User: How can a small protein grip a surface that mixes exposed strand backbone, hydrophobic side chains and flexible, charged arginines? That is the problem at this site on prephenate dehydratase from Blastocatellia, and my starting point is an 89-residue minibinder.

Target: MIPRVAIQGIKGSYSEEAAAGFFESEFSLVECSDFDSAFSAITSGDADRLVVPVRNQIVGEISIVTQLIRKFGLKKMSEIVLTIDHVLAAAVGMEFANVRYVSSHVEALRQCSDFFSQFPQIAQITGKDTASCMRAAVRSRRDGRAAIGSRRAAEIYGAEVLCENISNAKENHTTFHLLSSNTN

Starting binder: MKTQFEKAEEKRKLLEEYGADLYDSDFQLAVKGGKIYVYVSFFDEDIGEEVSVTVPYEDAYELLKEGKVKDLDELVELQRKKYFERKKQ

The predicted pose of the binder on its target:
């Protein structure tokens, strides 16, 4: 009825954004902590579909994922390409001039290093992932806290976007596959 | 060739021997101006908000290493106490 879609990540991650791109209608998200768990969910029948990144323009092939696809013989149903575009966002009413702390996943921070070079007064805090940092920044009453993540994460968690297009690279695309088990 | 974040991760691991899960605590590592700090937060009831202070990593590590604070929870409490003492002045 409603498809159960496994991803590595949580609501507001780029993987969840990709899942939403495949399923215009309602779907149930199965959030997994790592790729092994996500693949186990589809092979065990706890999920009906799996959405995973397979290739990124900067990193290339995501070999752990492509190896797992081959290992379990999963069937590619479709693919989508997402532009990975980082925004700076905070609780509604925050002004950029008052930002003192920015949190995100280490790779997202690294991908925005040119932006941070312009604002050496801003402390960068490494967090678990972009979506959880966005959720924390919106829920934080701490003055001057913002997060880096996707525009979708900002929308989901009710954050106000302070700056857009802050990534070093003009083009950063990730290809995601929608996968099923061979028994479908 | 190590990045500032790789250096911060190494320093995070050194602090873990004092019993903290730094990803899930009110205390994290921060990078500012190429230097590493311990980011400490706590609630200020007078203003009804969380406040944050930073402590140079080496200062925080020395306090733990010398046993002047027994763990990361005591480090947070020390910074909280200092914060409120400064507010009275």
């Amino acid at each position: 009825m409603i498809p159960r879609v496994a991803i590595q990540g949580i609501k507001g991650s780029y993987s969840e954004e990709a899942a939403a791109g495949f399923f215009e209608s309602e779907f149930s998200l199965v959030e997994c902590s790592d790729f092994d768990s996500a693949f186990s969910a589809i092979t065990s029948g706890d999920a009906d579909r799996l959405v995973v990144p397979v290739r990124n323009q900067i990193v290339g092939e995501i070999s752990i994922v492509t190896q797992l696809i081959r290992k379990f013989g999963l069937k590619k149903m479709s693919e989508i390409v997402l532009t990975i575009d980082h925004v700076l966002a905070a609780a509604v009413g925050m002004e950029f001039a008052n930002v003192r702390y920015v949190s995100s996943h280490v790779e997202a921070l690294r991908q925005c290093s040119d932006f941070f070079s312009q604002f050496p007064q801003i402390a960068q805090i490494t967090g678990k992932d972009t979506a959880s940092c966005m959720r924390a920044a919106v829920r934080s009453r701490r003055d001057g806290r913002a997060a880096i993540g996707s525009r979708r994460a900002a929308e989901i968690y009710g954050a106000e976007v302070l700056c857009e297009n802050i990534s070093n690279a003009k083009e950063n695309h990730t290809t995601f596959h929608l996968l099923s088990s061979n028994t479908n | 060739m190590k990045t500032q974040f790789e250096k911060a991760e190494e320093k995070r691991k050194l602090l873990e021997e004092y019993g903290a899960d730094l990803y899930d605590s009110d205390f994290q590592l921060a990078v500012k101006g190429g230097k590493i700090y311990v980011y400490v937060s706590f609630f200020d009831e007078d203003i009804g908000e969380e406040v944050s202070v930073t402590v140079p990593y080496e200062d925080a590590y020395e306090l733990l290493k010398e046993g002047k604070v027994k763990d990361l929870d005591e480090l947070v409490e020390l910074q909280r106490k200092k914060y409120f003492e400064r507010k009275k002045q």

Advisor: In general, a binder has to cover nonpolar surface while replacing the hydrogen bonds that buried polar groups would otherwise make with water. Every structure and outcome here is computed, with nothing measured. Each trial is compared with the template, meaning the best design so far.

User: What happens on swapping the binder's valine 31 to proline, in its first strand?

Advisor: It ranks far worse. Val31 makes a backbone hydrogen bond with target Gln124, and the variant has no reliable modelled placement. Proline lacks an amide hydrogen and restricts the backbone, so it probably disrupts strand pairing.

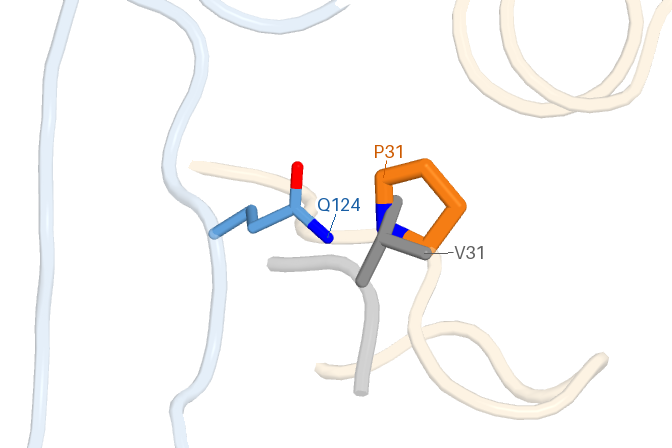
Valine 31 to proline, overlaid on the template's pose near target Gln124, with the old side chain gray, the new one orange and target residues blue. Dashes in these pictures mark polar contacts in a single prediction; a bond that most other predictions lack is treated as absent in the text.

User: How about arginine 12 to lysine with glutamate 49 to alanine?

Advisor: Predicted affinity falls. In the binder's first helix, Arg12 hydrogen-bonds to target Thr126, while Glu49, in the third strand, grazes target Arg141. The variant's placement is uncertain. Lysine may not reproduce arginine's bonding geometry, but either swap could be responsible.

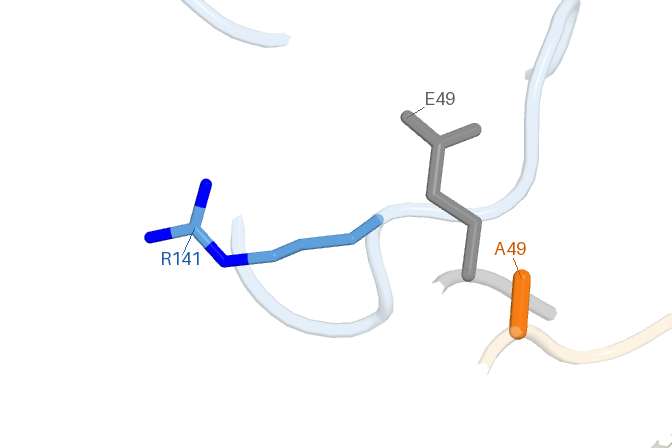
Glutamate 49 to alanine, beside target Arg141.

User: And tyrosine 39 to phenylalanine with serine 52 to valine?

Advisor: That is a predicted loss. Tyr39, in the binder's second strand, lies against target Tyr101 and Ile125 and hydrogen-bonds to Arg142 and Arg145. Binder Ser52, in the third strand, also meets Tyr101. Both swaps remove a hydroxyl, and no dependable pose emerges. Lost bonding to the arginines is plausible, though not isolated here.

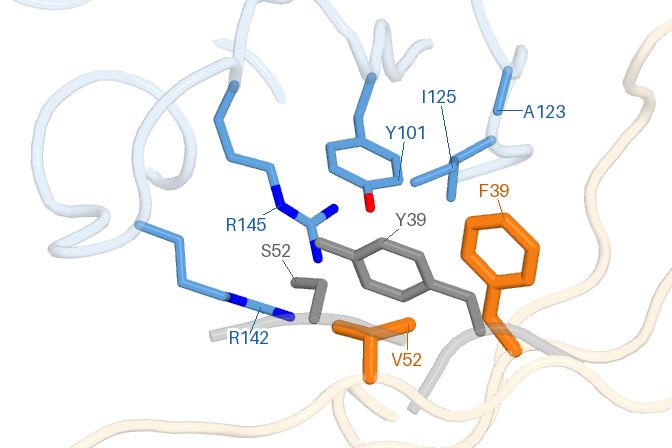
Tyrosine 39 to phenylalanine and serine 52 to valine, with target Tyr101, Ile125, Arg142 and Arg145.

User: What does phenylalanine 5 to glutamine do in the first helix?

Advisor: It brings a large predicted loss. Phe5 rests against target Val106, Leu109, Gln124 and Thr126, whereas the variant cannot be placed with confidence. A flexible amide is probably a poor substitute for a ring on this partly hydrophobic patch.

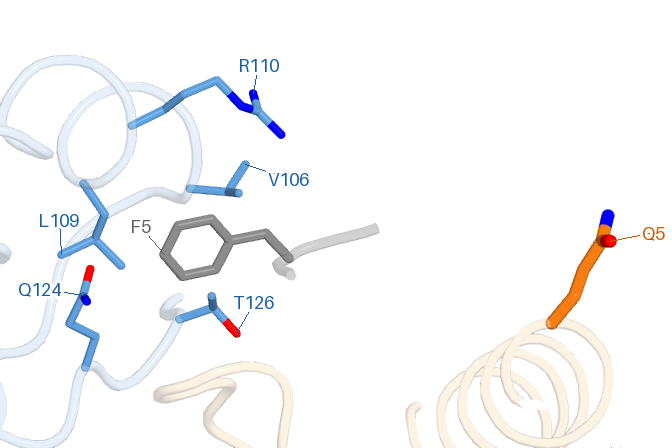
Phenylalanine 5 to glutamine, overlaid on the template's pose near target Val106, Leu109, Gln124 and Thr126.

User: What about tyrosine 39 to aspartate?

Advisor: The design ranks far worse, so the starting sequence remains the template. A negative charge might seem suited to target Arg142 and Arg145, but no convincing complex results. Aspartate is short, and presumably cannot replace the ring's contact with target Tyr101 and Ile125.

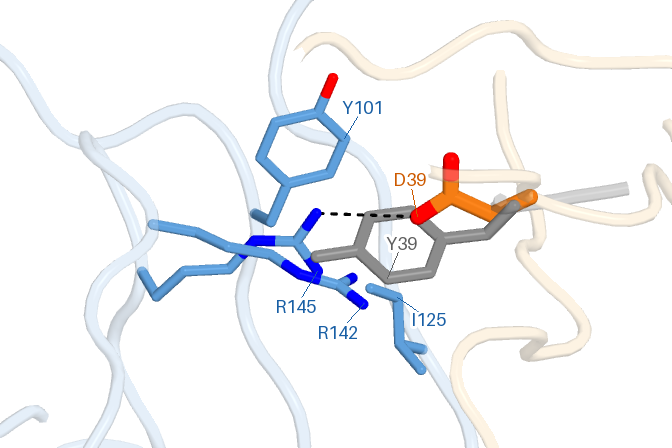
Tyrosine 39 to aspartate, among target Tyr101, Ile125, Arg142 and Arg145.

User: How does phenylalanine 5 to tyrosine fare?

Advisor: Predicted affinity rises sharply, and Tyr5 enters the template. The ring still meets target Val106, Leu109 and Gln124, trades Thr126 for Arg110 and Ser113, and now hydrogen-bonds to Gln124. Elsewhere, binder Leu29 gains a backbone hydrogen bond with target Thr126, and binder Glu9 and Tyr23 reach target Val106 and Lys128, respectively. Given the glutamine result, polarity seems to help here when it comes with a ring.

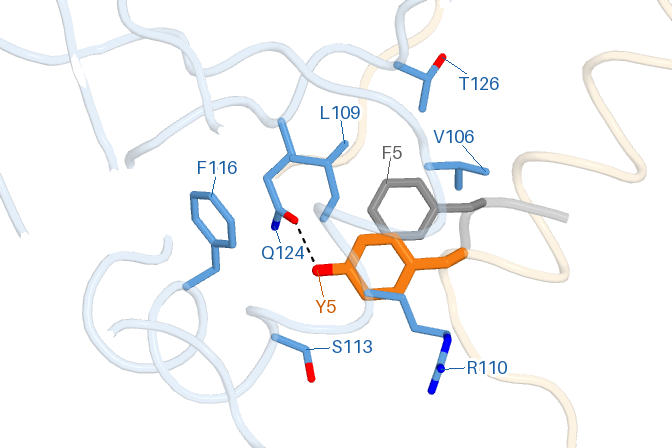
Phenylalanine 5 to tyrosine, with target Val106, Leu109, Arg110, Ser113 and Gln124.

User: What of tyrosine 23 to tryptophan with alanine 30 to tyrosine?

Advisor: The pair ranks far worse. In the template, loop residue Tyr23 touches target Gly127 and Lys128, and first-strand Ala30 touches target Ile125. Either larger side chain might crowd the interface, but without a trustworthy pose that remains a guess.

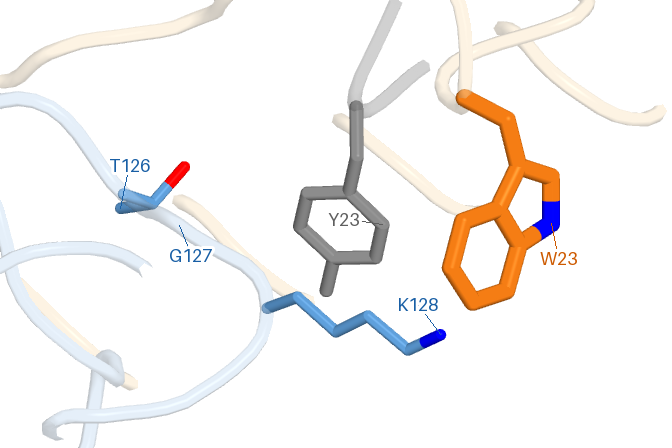
Tyrosine 23 to tryptophan, overlaid on the template's pose near target Thr126, Gly127 and Lys128.

User: And glutamate 9 to arginine with tyrosine 23 to aspartate?

Advisor: Predicted affinity falls steeply. In the binder's first helix, Arg9 only brushes target Val106, where Glu9 sits snugly. Binder Asp23 keeps contact with target Lys128 but loses Gly127, while binder Ser52 gains contact with target Tyr101. Reduced packing at either swapped position could explain the loss.

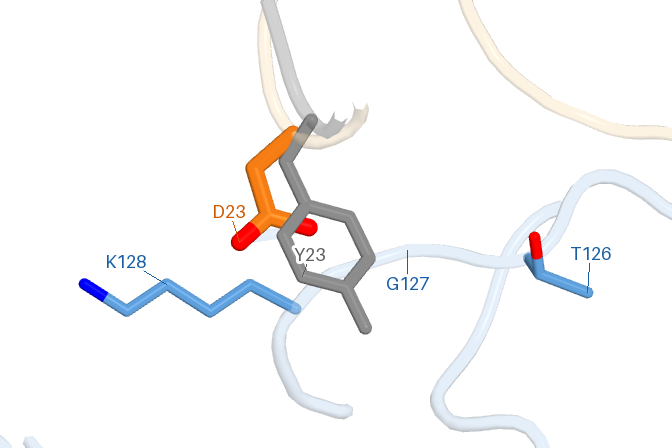
Tyrosine 23 to aspartate, beside target Thr126, Gly127 and Lys128.

User: Suppose a trial swaps alanine 30 to isoleucine and lysine 32 to leucine, both in the first strand.

Advisor: It ranks worse, and the template stands. Ile30 touches target Gln124 as well as Ile125, and Leu32 keeps lysine's contacts with target Gln121 and Ala123. However, binder Gly33 loses its backbone hydrogen bond with target Pro120. The new side chains may shift the strand enough to spoil its pairing.

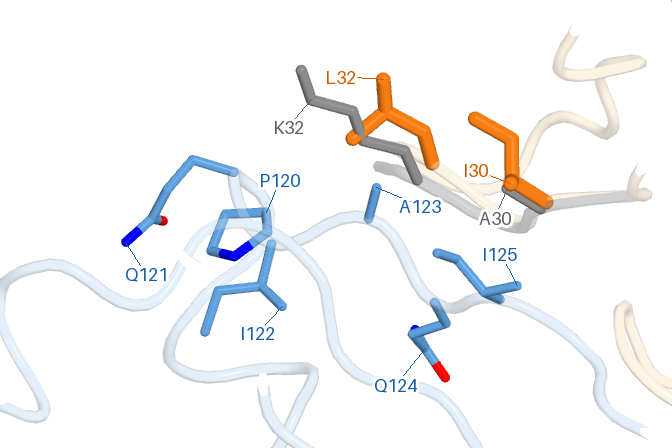
Alanine 30 to isoleucine and lysine 32 to leucine, along target Pro120 through Ile125.

User: What does threonine 54 to leucine do in the third strand?

Advisor: It gives a predicted gain and is carried forward. Thr54 has no consistent partner, whereas Leu54 reaches target Tyr101, as does binder Ser52. The longer nonpolar side chain probably covers that ring better. This apparently outweighs losing Ser52's hydrogen bond to target Arg142 and binder Glu9's contact with target Val106.

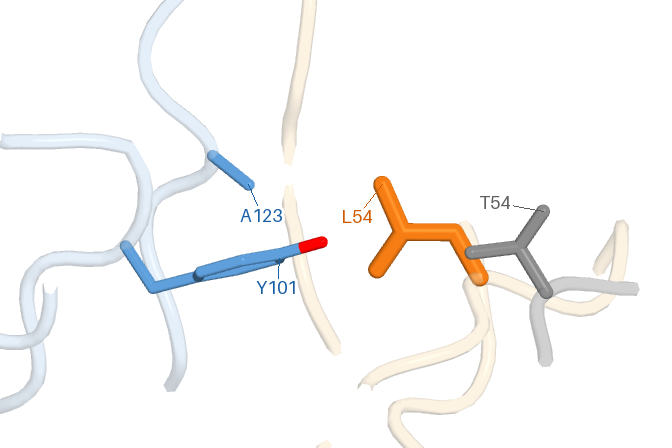
Threonine 54 to leucine, near target Tyr101 and Ala123.

User: And glutamate 50 to aspartate, on the same strand?

Advisor: This ranks better and becomes the template. Glu50 merely skims target Asp143. Asp50 settles against it and target Arg141, forming a salt bridge and backbone hydrogen bonding with the arginine. Binder Phe43 also gains contact with Arg141, and binder Val31 with target Gln124. The shorter acid seems to fit this loop well enough to offset the like charge of Asp143.

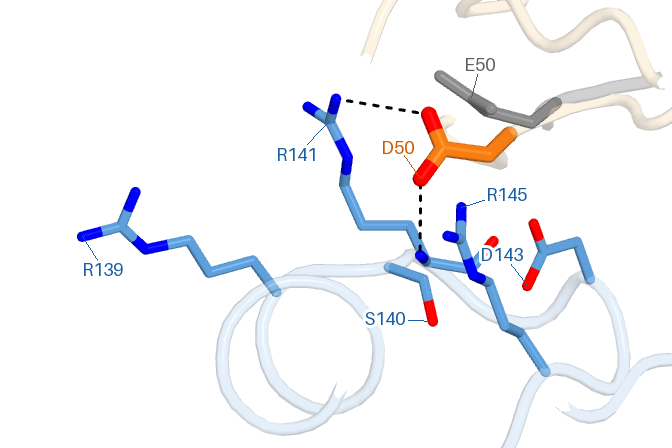
Glutamate 50 to aspartate, with target Arg141, Asp143 and Arg145.

User: How about leucine 22 to valine with glycine 48 to phenylalanine?

Advisor: The ranking is essentially unchanged, and neither swap is kept. Binder loop position 22 has no lasting target contact either way. In the third strand, Phe48 leans on target Arg141, which glycine hardly reaches, yet the added contact brings no evident benefit.

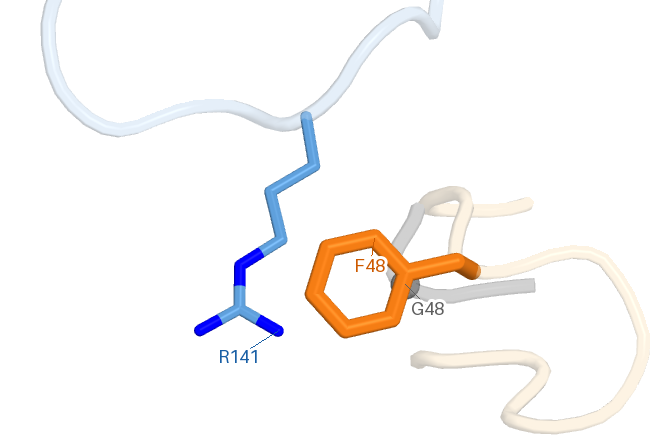
Glycine 48 to phenylalanine, beside target Arg141.

User: What follows from lysine 32 to valine with glutamate 49 to glutamine?

Advisor: A predicted loss. Val32 keeps target Ala123 but gives up Gln121, while position 49 touches target Arg142 before and after. Binder Ala30 and Val31 lose packing against target Ile125 and Gln124, and binder Asp50 loses its backbone pairing with target Arg141. Shorter reach at 32 or the missing charge at 49 could contribute.

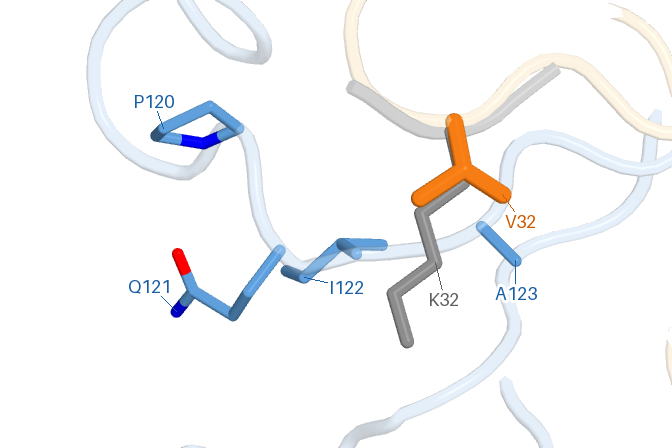
Lysine 32 to valine, along target Pro120 through Ala123.

User: And tyrosine 5 to glycine with aspartate 50 to glutamate?

Advisor: Together they rank far worse. Neither new residue holds a target contact, so the ring's packing and the salt bridge vanish, and binder Phe43 leaves target Arg141. New hydrogen bonds from binder Gln28 and Gly33 to the target backbone evidently do not compensate. Earlier single swaps suggest that both changes cost something.

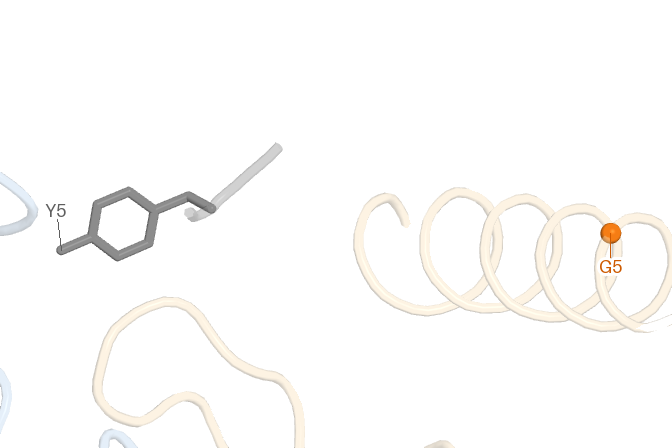
Tyrosine 5 to glycine, with the old binder overlaid on the new pose and no target residue near enough to draw.

User: What about phenylalanine 27 to serine with valine 31 to isoleucine, in the first strand?

Advisor: Predicted affinity rises, and both join the template. Neither residue at 27 engages the target steadily. Ile31 keeps the backbone bond with target Gln124 but not valine's packing there. Binder Ala30 loses contact with target Ile125, and binder Asp50 loses hydrogen bonding to the backbone of target Arg141. These contacts do not explain the gain.

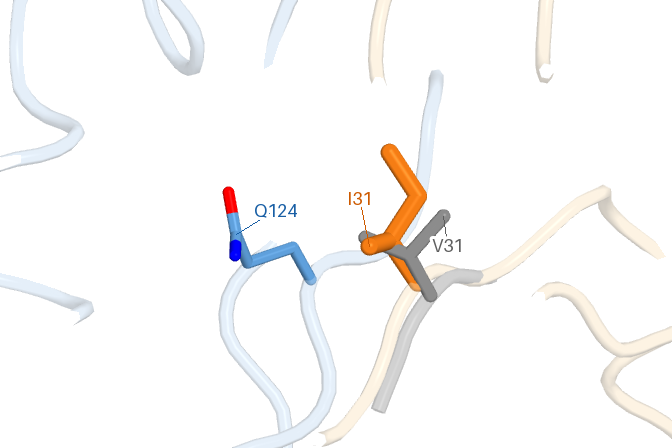
Valine 31 to isoleucine, beside target Gln124.

User: How does leucine 54 to phenylalanine compare?

Advisor: It ranks about the same, so leucine stays. In this template, Leu54 only grazes target Ala123, while Phe54 sits against both Ala123 and Tyr101. Binder Asp50 gains a salt bridge with target Arg142, but binder Lys32 loses target Gln121. The changes may cancel out.

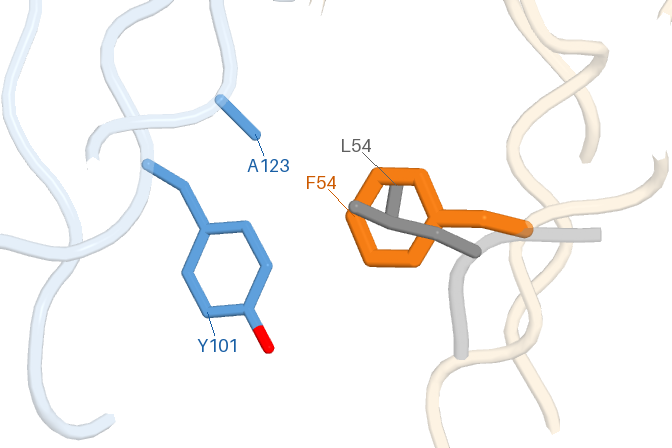
Leucine 54 to phenylalanine, near target Tyr101 and Ala123.

User: Which design is best overall?

Advisor: The current template, which ranks far better than the start and has a confidently predicted interface. It carries phenylalanine 5 to tyrosine, phenylalanine 27 to serine, valine 31 to isoleucine, glutamate 50 to aspartate and threonine 54 to leucine.

Final binder: MKTQYEKAEEKRKLLEEYGADLYDSDSQLAIKGGKIYVYVSFFDEDIGEDVSVLVPYEDAYELLKEGKVKDLDELVELQRKKYFERKKQ

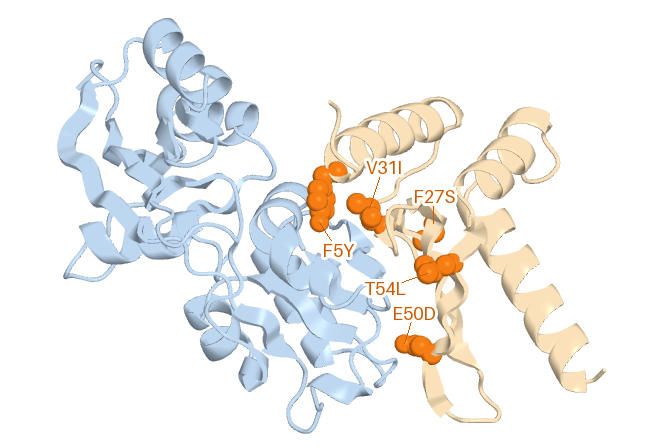
The whole final complex, with the target pale blue, the binder pale orange and side chains that differ from the start as orange spheres.

User: So what does this target want from a binder?

Advisor: The predictions favor tyrosine at binder position 5, covering target Val106 and Leu109 while hydrogen-bonding to Gln124. They also favor a strand whose backbone pairs with target Thr126 and Gln124 through binder Leu29 and Ile31. Binder Tyr39 supplies a ring for target Tyr101 and Ile125 and a hydrogen bond to Arg145. At binder position 50, a short acid suits target Arg141, and at 54, leucine and phenylalanine serve about equally.

Keeping binder Tyr23, a small Ala30 and a long Lys32 also looks favorable, as does adding Ser27 with Ile31, though that evidence comes from paired swaps. The predictions disfavor proline in the pairing strand, removing the rings at 5 or 39, and extra bulk that comes at the expense of backbone pairing.